Side-chain substitutions in a minibinder against the toxin Tse2

The site considered here, on a bacterial Tse2 ADP-ribosyltransferase toxin domain-containing protein, mixes nonpolar side chains on strands with loops rich in acidic and polar residues. A binder has to cover the nonpolar surface without stripping water from polar groups that it cannot then pair. All structures and binding changes described here come from computational prediction, and none has been measured at the bench.

Target sequence: MPKTTSELFRRGNASGPRMDQVRIGKDIDVYRINGIEWVAARSGGVSTFSVQGPGRNWWSLPAGSDYPDDLAILNDHGNHFNWEPNVDMTLADFLFLLANIEKDFRKVS

Starting binder, 78 residues: QRVFAKFPPELRARFEAQYASLNPAGQRRFLRFLEALAELYQRLRAEGNPEADDIAAQLASVFAKREQRRQRREEQQQ

A model of the two together, with the target as the first chain:
Amino acid sequence: MPKTTSELFRRGNASGPRMDQVRIGKDIDVYRINGIEWVAARSGGVSTFSVQGPGRNWWSLPAGSDYPDDLAILNDHGNHFNWEPNVDMTLADFLFLLANIEKDFRKVS
Amino acid sequence: QRVFAKFPPELRARFEAQYASLNPAGQRRFLRFLEALAELYQRLRAEGNPEADDIAAQLASVFAKREQRRQRREEQQQ
């Protein structure tokens, strides 16, 4: 089980970090085969940052948190850490994996 | 891997490269993904259904974009 190497932050709402807020065509590439939507691996994902930003509704995932091998966390620039599919998977599977990670975030502002 | 041969030759090198870049868990999931698509692809080909060509074209496009993104990220890290 891979582990996060630093604390990661995401701004969401009062209820959670909104890991389900994934913009198709902006955040991820989705393609359709036989009526099923698939997310292209390593095409983008859900943003987290290694520093907390200003304002309310910041959520934190502790360093050393477990995450499944099905996801990759990529530091693609500066303090930006993107949560992406490690391999192509259905959109439903990707959102399910992110929803499970959401449970480990804690509100910090 | 035997599943790669079930697709057009132009995709096989991309599949081999992707496979080699993954850890064992990722390799297992990648092969499962390809096995599911290969079954559909071959069935559509056998039926003469042109959607088989659409699947191959989409996969080619997806993997081409993935390679471009990998190259840009590597350039940014250097």
């Amino acid at each position: 089980m891979p582990k996060t190497t630093s604390e990661l932050f995401r701004r969401g709402n009062a209820s959670g970090p909104r890991m389900d807020q994934v913009r198709i065509g902006k955040d991820i590439d989705v393609y359709r085969i036989n009526g099923i939507e698939w997310v292209a691996a390593r095409s983008g994902g859900v943003s987290t940052f290694s520093v907390q930003g200003p304002g309310r509704n910041w959520w934190s995932l502790p360093a050393g948190s477990d995450y499944p091998d099905d996801l990759a966390i990529l530091n693609d620039h500066g303090n930006h850490f993107n949560w992406e599919p490690n391999v192509d998977m259905t959109l439903a599977d990707f959102l399910f994996l992110l929803a499970n990670i959401e449970k480990d975030f804690r509100k910090v502002s | 891997q035997r599943v790669f041969a079930k697709f057009p030759p132009e995709l096989r090198a991309r599949f081999e490269a992707q496979y080699a870049s993954l850890n064992p868990a990722g390799q297992r999931r990648f092969l499962r993904f390809l096995e599911a698509l290969a079954e559909l692809y071959q069935r559509l080909r056998a039926e003469g259904n042109p959607e088989a060509d659409d699947i191959a074209a989409q996969l080619a496009s997806v993997f081409a974009k993935r390679e471009q993104r990998r190259q840009r990220r590597e350039e940014q890290q250097q």

The binder meets the target mainly through its third and fourth helices. Each trial makes one substitution in the best design so far and is compared with that design.

Trial 1 makes R69T in the fourth helix, and predicted affinity is higher. The binder's Arg69 forms a salt bridge with target Asp29 and lies against Ser43, hydrogen bonding to its backbone, whereas threonine only grazes target Arg42 and Ser43. Binder Lys65 now takes over the Asp29 salt bridge, and binder Arg73 gains a hydrogen bond to the Arg42 backbone. The shorter side chain may let its neighbours make better use of this loop. R69T is carried forward.

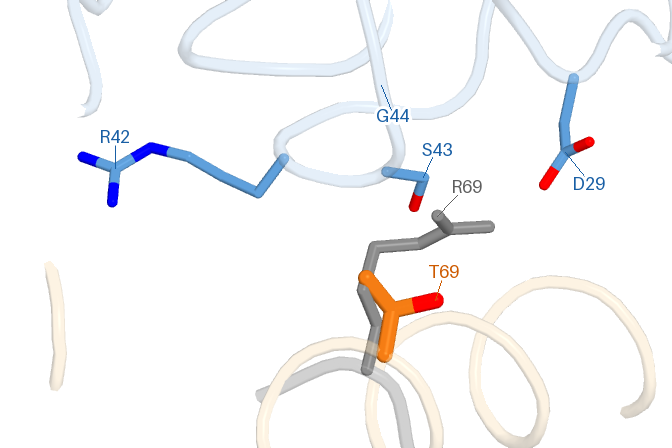
R69T near target Asp29, Arg42, Ser43 and Gly44, with the old side chain gray, the new one orange and target residues blue. Here and below, any dashes link polar atoms that lie close in one sampled model; the discussion ignores those that don't recur across predictions.

In trial 2, R66Q is predicted to bind far worse. Arg66, on the binder's fourth helix, rests on target Ala41, hydrogen bonds to its backbone and pairs with Asp88. The variant has no reliably modelled placement. Glutamine is shorter and uncharged, so it probably cannot link those two target loops as arginine does.

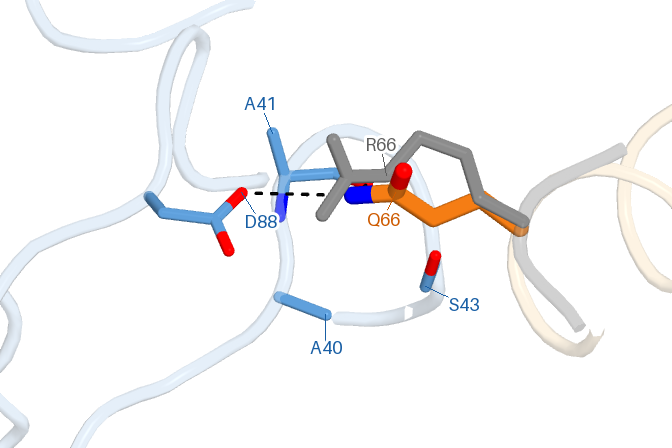
R66Q with target Ala40, Ala41, Ser43 and Asp88.

With R29Q in the third helix, trial 3, predicted affinity is higher. The binder's Arg29 forms salt bridges with target Asp69 and Asp70. Glutamine instead hydrogen bonds to both, to the Asp69 backbone and to Asn86, while staying against Val87. An amide both donates and accepts hydrogen bonds, which may suit this cluster better than a long cation. Elsewhere, binder Phe33 gains contact with target Val87 and binder Arg66 with target Arg42, while binder Gln58 and Arg73 lose their hydrogen bonds to the target backbone. R29Q joins R69T in the best design so far.

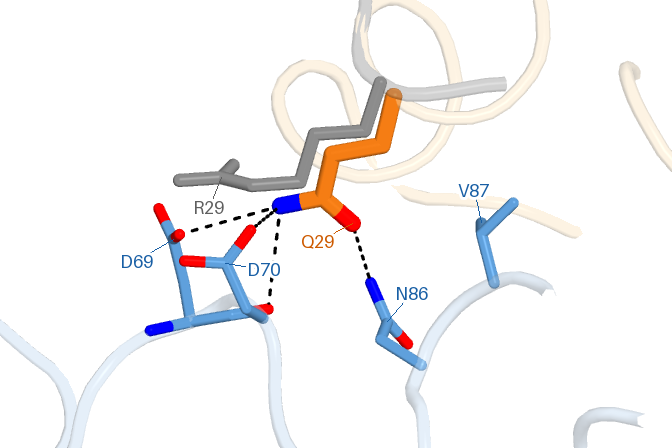
R29Q with target Asp69, Asp70, Asn86 and Val87.

Trial 4 tests L37A, which is predicted to bind much worse. Leu37, in the binder's third helix, sits against Ile33 on a target strand. No dependable complex emerges with alanine, whose methyl group is presumably too short to cover that nonpolar side chain.

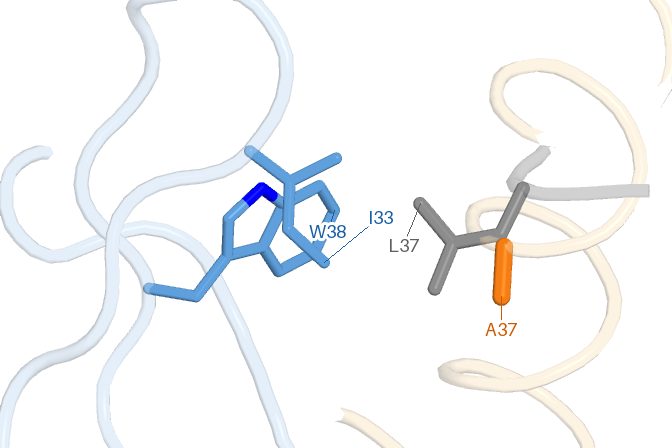
L37A laid onto the earlier design's pose, with target Ile33 and Trp38.

For A25F, trial 5, predicted affinity is much lower. Ala25, in the binder's third helix, touches target Asp69, and phenylalanine extends the contact to Asp70. Binder Gln29 loses its hydrogen bonds to the Asp69 side chain and backbone. New polar contacts from binder Gln58 and Arg73 evidently do not compensate. A rigid, nonpolar ring seems a poor neighbour for these carboxylates.

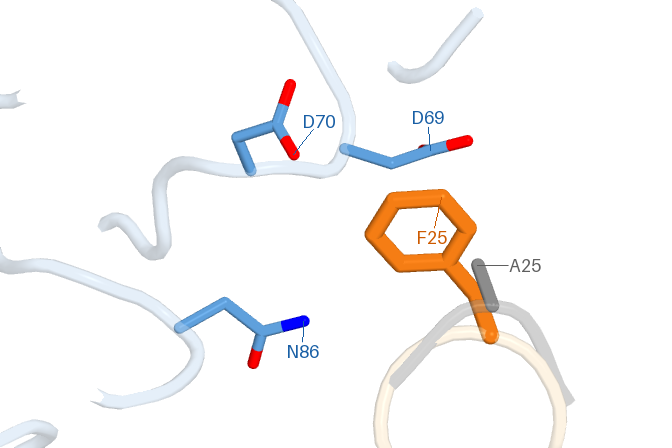
A25F with target Asp69, Asp70 and Asn86.

L59F, in trial 6, is predicted to bind far worse. Leu59 of the binder's fourth helix only brushes target Ile33, while phenylalanine presses on both Ile33 and Tyr31. Binder Gln58 regains its backbone hydrogen bond, but binder Phe33 loses target Val87 and binder Arg66 no longer rests on target Ala41. The ring may nudge the helices out of position, although the contacts do not fully explain so large a loss.

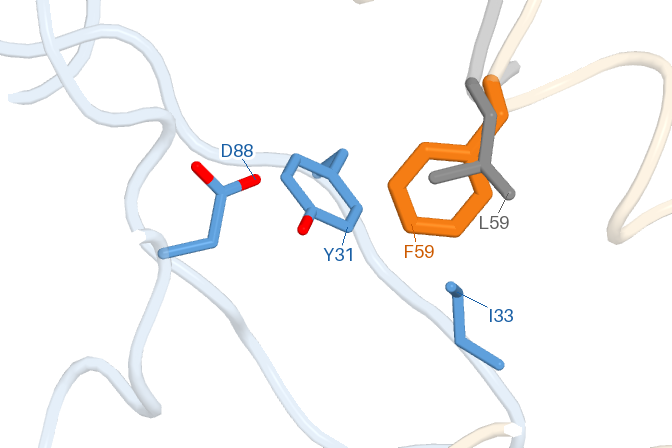
L59F with target Tyr31, Ile33 and Asp88.

Trial 7 introduces Q58F, and predicted affinity is far lower. Gln58, on the binder's fourth helix, lies against target Tyr31. Pairing an aromatic ring with tyrosine looks reasonable, yet the model cannot place this variant with confidence. The spot beside the strand may need a slender, flexible side chain.

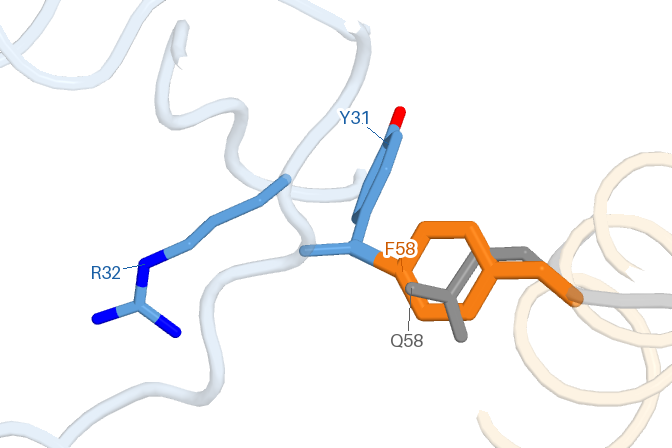
Q58F with target Tyr31 and Arg32.

In trial 8, K65L is predicted to bind worse. The binder's Lys65 has held the salt bridge to target Asp29 since the first trial. Leucine still touches Asp29 and adds Ser43, but cannot pair with the charge, and binder Arg66 loses its packing on target Ala41. The missing ion pair is the likeliest cost.

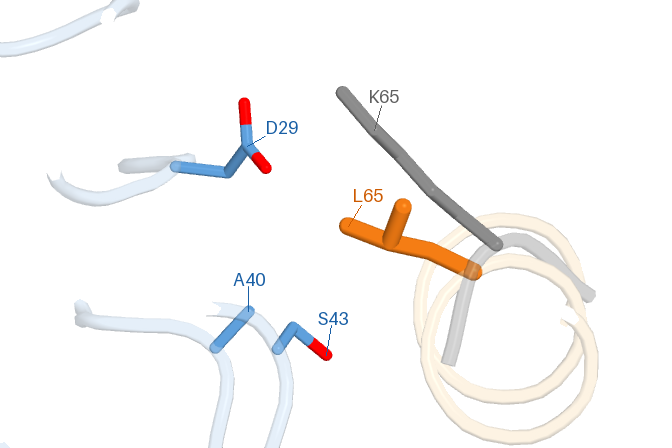
K65L with target Asp29, Ala40 and Ser43.

Predicted affinity is far lower with G26F, trial 9. Gly26, in the binder's third helix, just meets target Asn86 and Val87, and the variant yields no trustworthy complex. Light contact need not mean spare room: glycine may be what allows the helix to approach this loop.

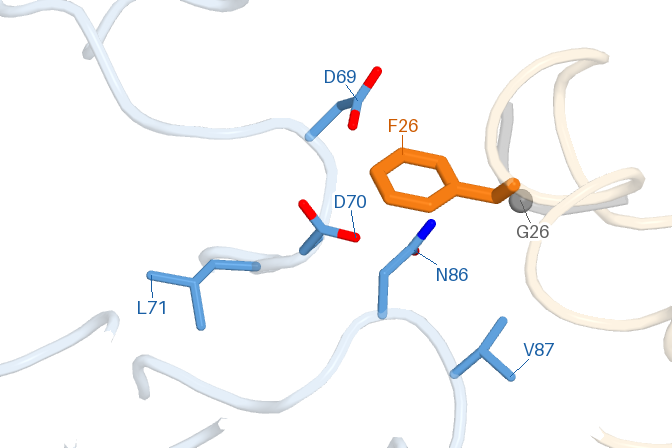
G26F laid onto the earlier design's pose, with target Asp69, Asp70, Leu71, Asn86 and Val87.

Trial 10 makes L22F and leaves predicted affinity about the same. Leu22, in a binder loop, lies on target Val87. Phenylalanine keeps that contact and reaches target Arg42, while binder Phe33 loses Val87. Gain and loss may cancel, and leucine is retained.

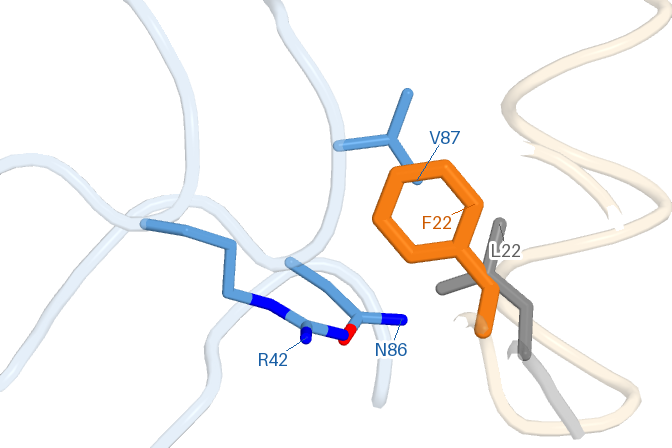
L22F with target Arg42, Asn86 and Val87.

A25K, trial 11, is predicted to bind about as well as the best design so far. Lysine replaces alanine's simple contact with a salt bridge to target Asp69, but binder Gln29 loses its hydrogen bond to that side chain. The carboxylate appears merely to change partners. Unlike with phenylalanine here, Gln29 keeps its bond to the Asp69 backbone. Alanine stays.

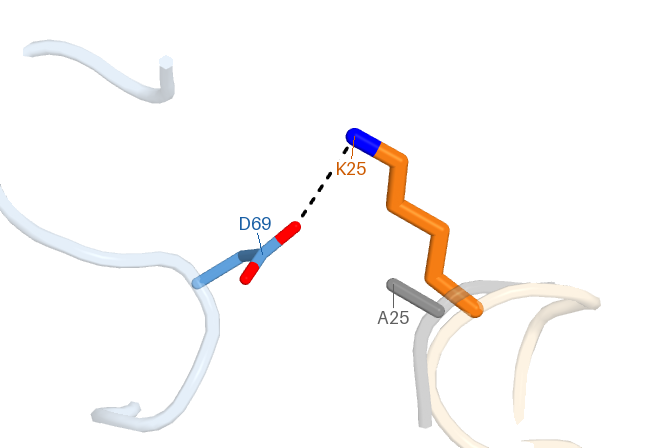
A25K with target Asp69.

With V62N in trial 12, predicted affinity is much lower. Val62, on the binder's fourth helix, sits against target Tyr31. Asparagine instead touches and hydrogen bonds to target Asp29, and the binder adopts a different pose. The nonpolar contact with the tyrosine probably helps set the binder's position.

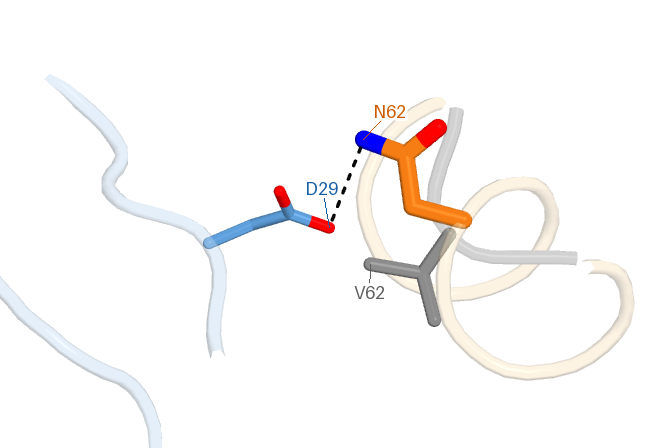
V62N with target Asp29, the old binder laid onto the new pose.

Trial 13 tests A25N, with essentially no change in predicted affinity. Where alanine only touches target Asp69, asparagine hydrogen bonds to it, and binder Leu37 gains contact with target Trp38. An exposed hydrogen bond may be worth little more than the bonds to water it replaces. The substitution is not kept.

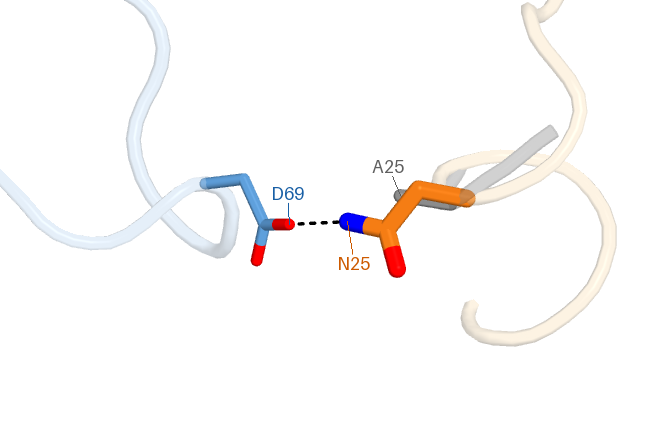
A25N with target Asp69.

R66V, in trial 14, is predicted to bind far worse. The binder's Arg66 by now lies on target Arg42 as well as engaging Ala41 and Asp88. Valine offers neither reach nor a polar end group, and, as with glutamine, the placement of the binder becomes uncertain.

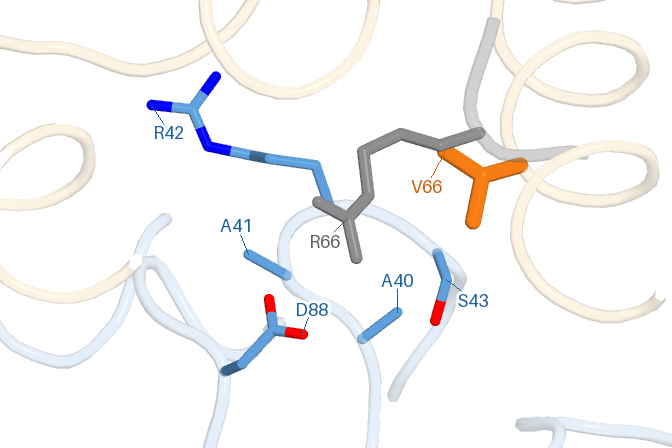
R66V with target Ala40, Ala41, Arg42, Ser43 and Asp88.

For Q58H, trial 15, predicted affinity is far lower. No reliable pose replaces the one in which binder Gln58 meets target Tyr31. Histidine can hydrogen bond yet fares like phenylalanine, which points to ring shape more than lost polarity, although without a dependable structure this is tentative.

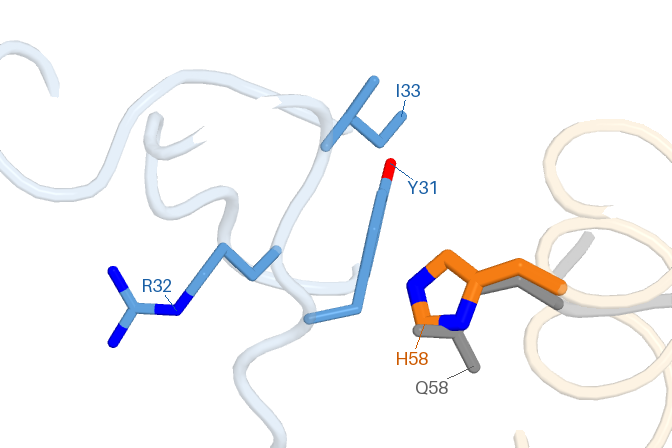
Q58H with target Tyr31, Arg32 and Ile33.

Trial 16 makes R66Y, which is predicted to bind much worse. Tyrosine is large and can donate a hydrogen bond, but it cannot form a salt bridge with target Asp88, and the modelled complex is again unreliable. The replacements tried at binder position 66 differ widely in size and all lack charge, suggesting that arginine's charged tip and reach matter.

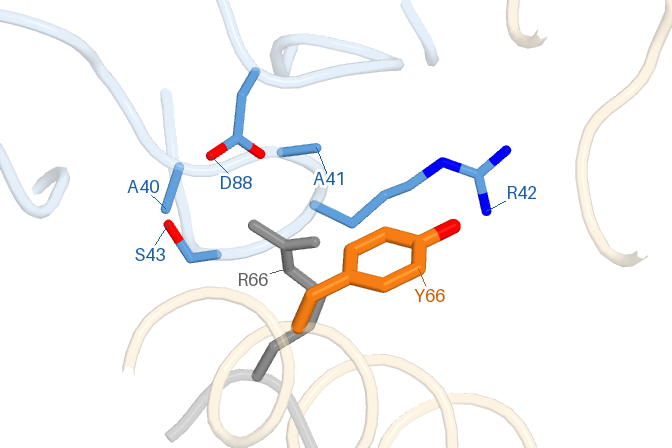
R66Y with target Ala40, Ala41, Arg42, Ser43 and Asp88.

In trial 17, Q77H leaves predicted affinity roughly unchanged. Gln77, at the end of the binder's fourth helix, hydrogen bonds to the backbone of target Asn75, whereas histidine only skims Asp76. Binder Leu37 gains target Trp38, and binder Lys65 loses its packing on target Asp29 but keeps the salt bridge. The peripheral hydrogen bond seems dispensable, though glutamine is retained.

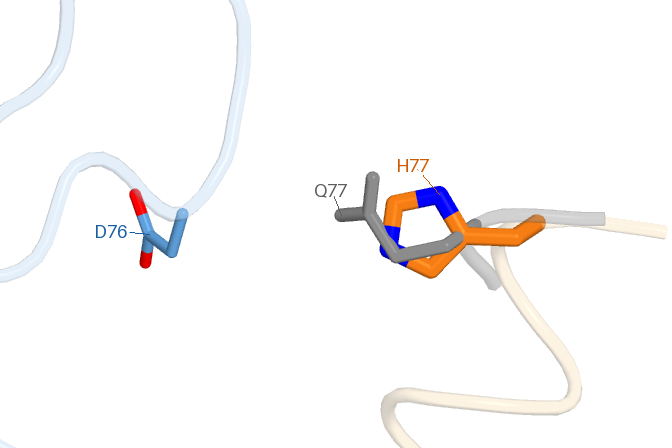
Q77H with target Asp76, the old binder laid onto the new pose.

G26L, trial 18, is predicted to bind far worse. Leucine turns glycine's faint contact into packing on target Asp69, Asn86 and Val87. However, binder Ala25 loses Asp69, and binder Gln29 loses its hydrogen bonds to that residue's side chain and backbone. Together with G26F, this suggests that bulk here wedges the helix away from its polar partners.

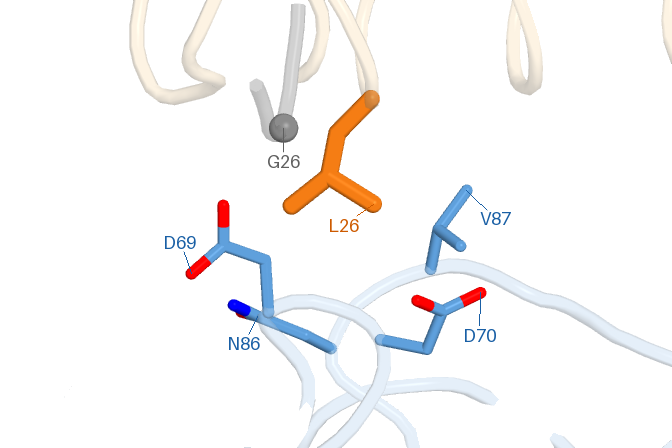
G26L with target Asp69, Asp70, Asn86 and Val87.

With F30L in trial 19, predicted affinity is about the same. Both side chains lie on target Val87 from the binder's third helix. Binder Gln29 gains packing on target Asp70, while binder Phe33 and Arg66 lose theirs on target Val87 and Ala41, respectively. An aromatic ring appears unnecessary here, but the substitution is not carried forward.

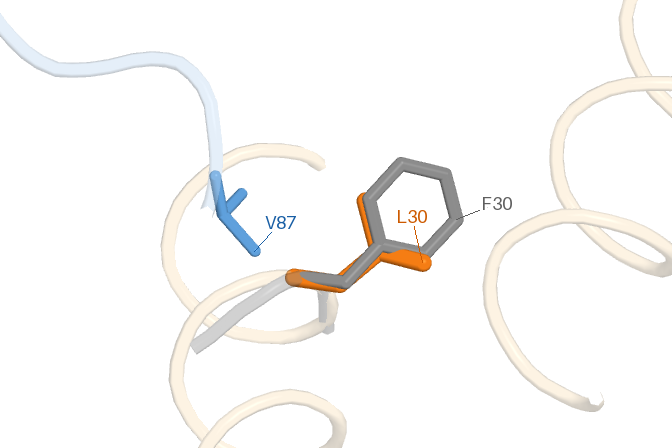
F30L with target Val87.

The best design overall is that of trial 3, carrying R69T and R29Q. It is predicted to bind far better than the starting design, and its interface is modelled with confidence.

Final binder sequence: QRVFAKFPPELRARFEAQYASLNPAGQRQFLRFLEALAELYQRLRAEGNPEADDIAAQLASVFAKREQTRQRREEQQQ

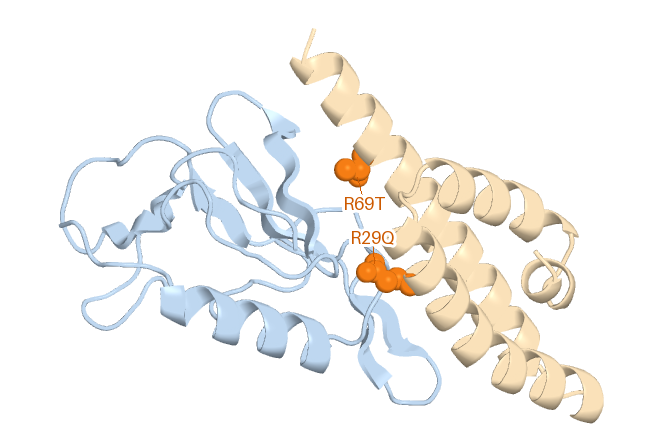
The whole final complex, with the target pale blue, the binder pale orange and the side chains that differ from the start as orange spheres.

The predictions favor a binder that covers the target's strands with well-fitted side chains: Leu37 on target Ile33, and Val62 and a flexible Gln58 on target Tyr31. Binder Phe33, Leu40 and Ile55 also contact this face but are untested. Around target Val87, either leucine or phenylalanine serves at binder positions 22 and 30.

At the loops, the predictions favor specific polar partners over positive charge in general. Binder position 66 needs arginine to link target Ala41 and Asp88, and position 65 prefers lysine for target Asp29. By contrast, threonine is favored over arginine at binder position 69, and glutamine over arginine at position 29, where it ties together target Asp69, Asp70 and Asn86. Binder position 25 accepts alanine, lysine or asparagine, and position 77 accepts histidine as well as glutamine.

The changes to avoid, on these predictions, are bulk in place of binder Gly26, aromatic rings at positions 25, 58 and 59, shortening Leu37, making Val62 polar, and removing the charge at 65 or 66. An added contact is no guarantee of higher predicted affinity, especially when it disturbs contacts already in place.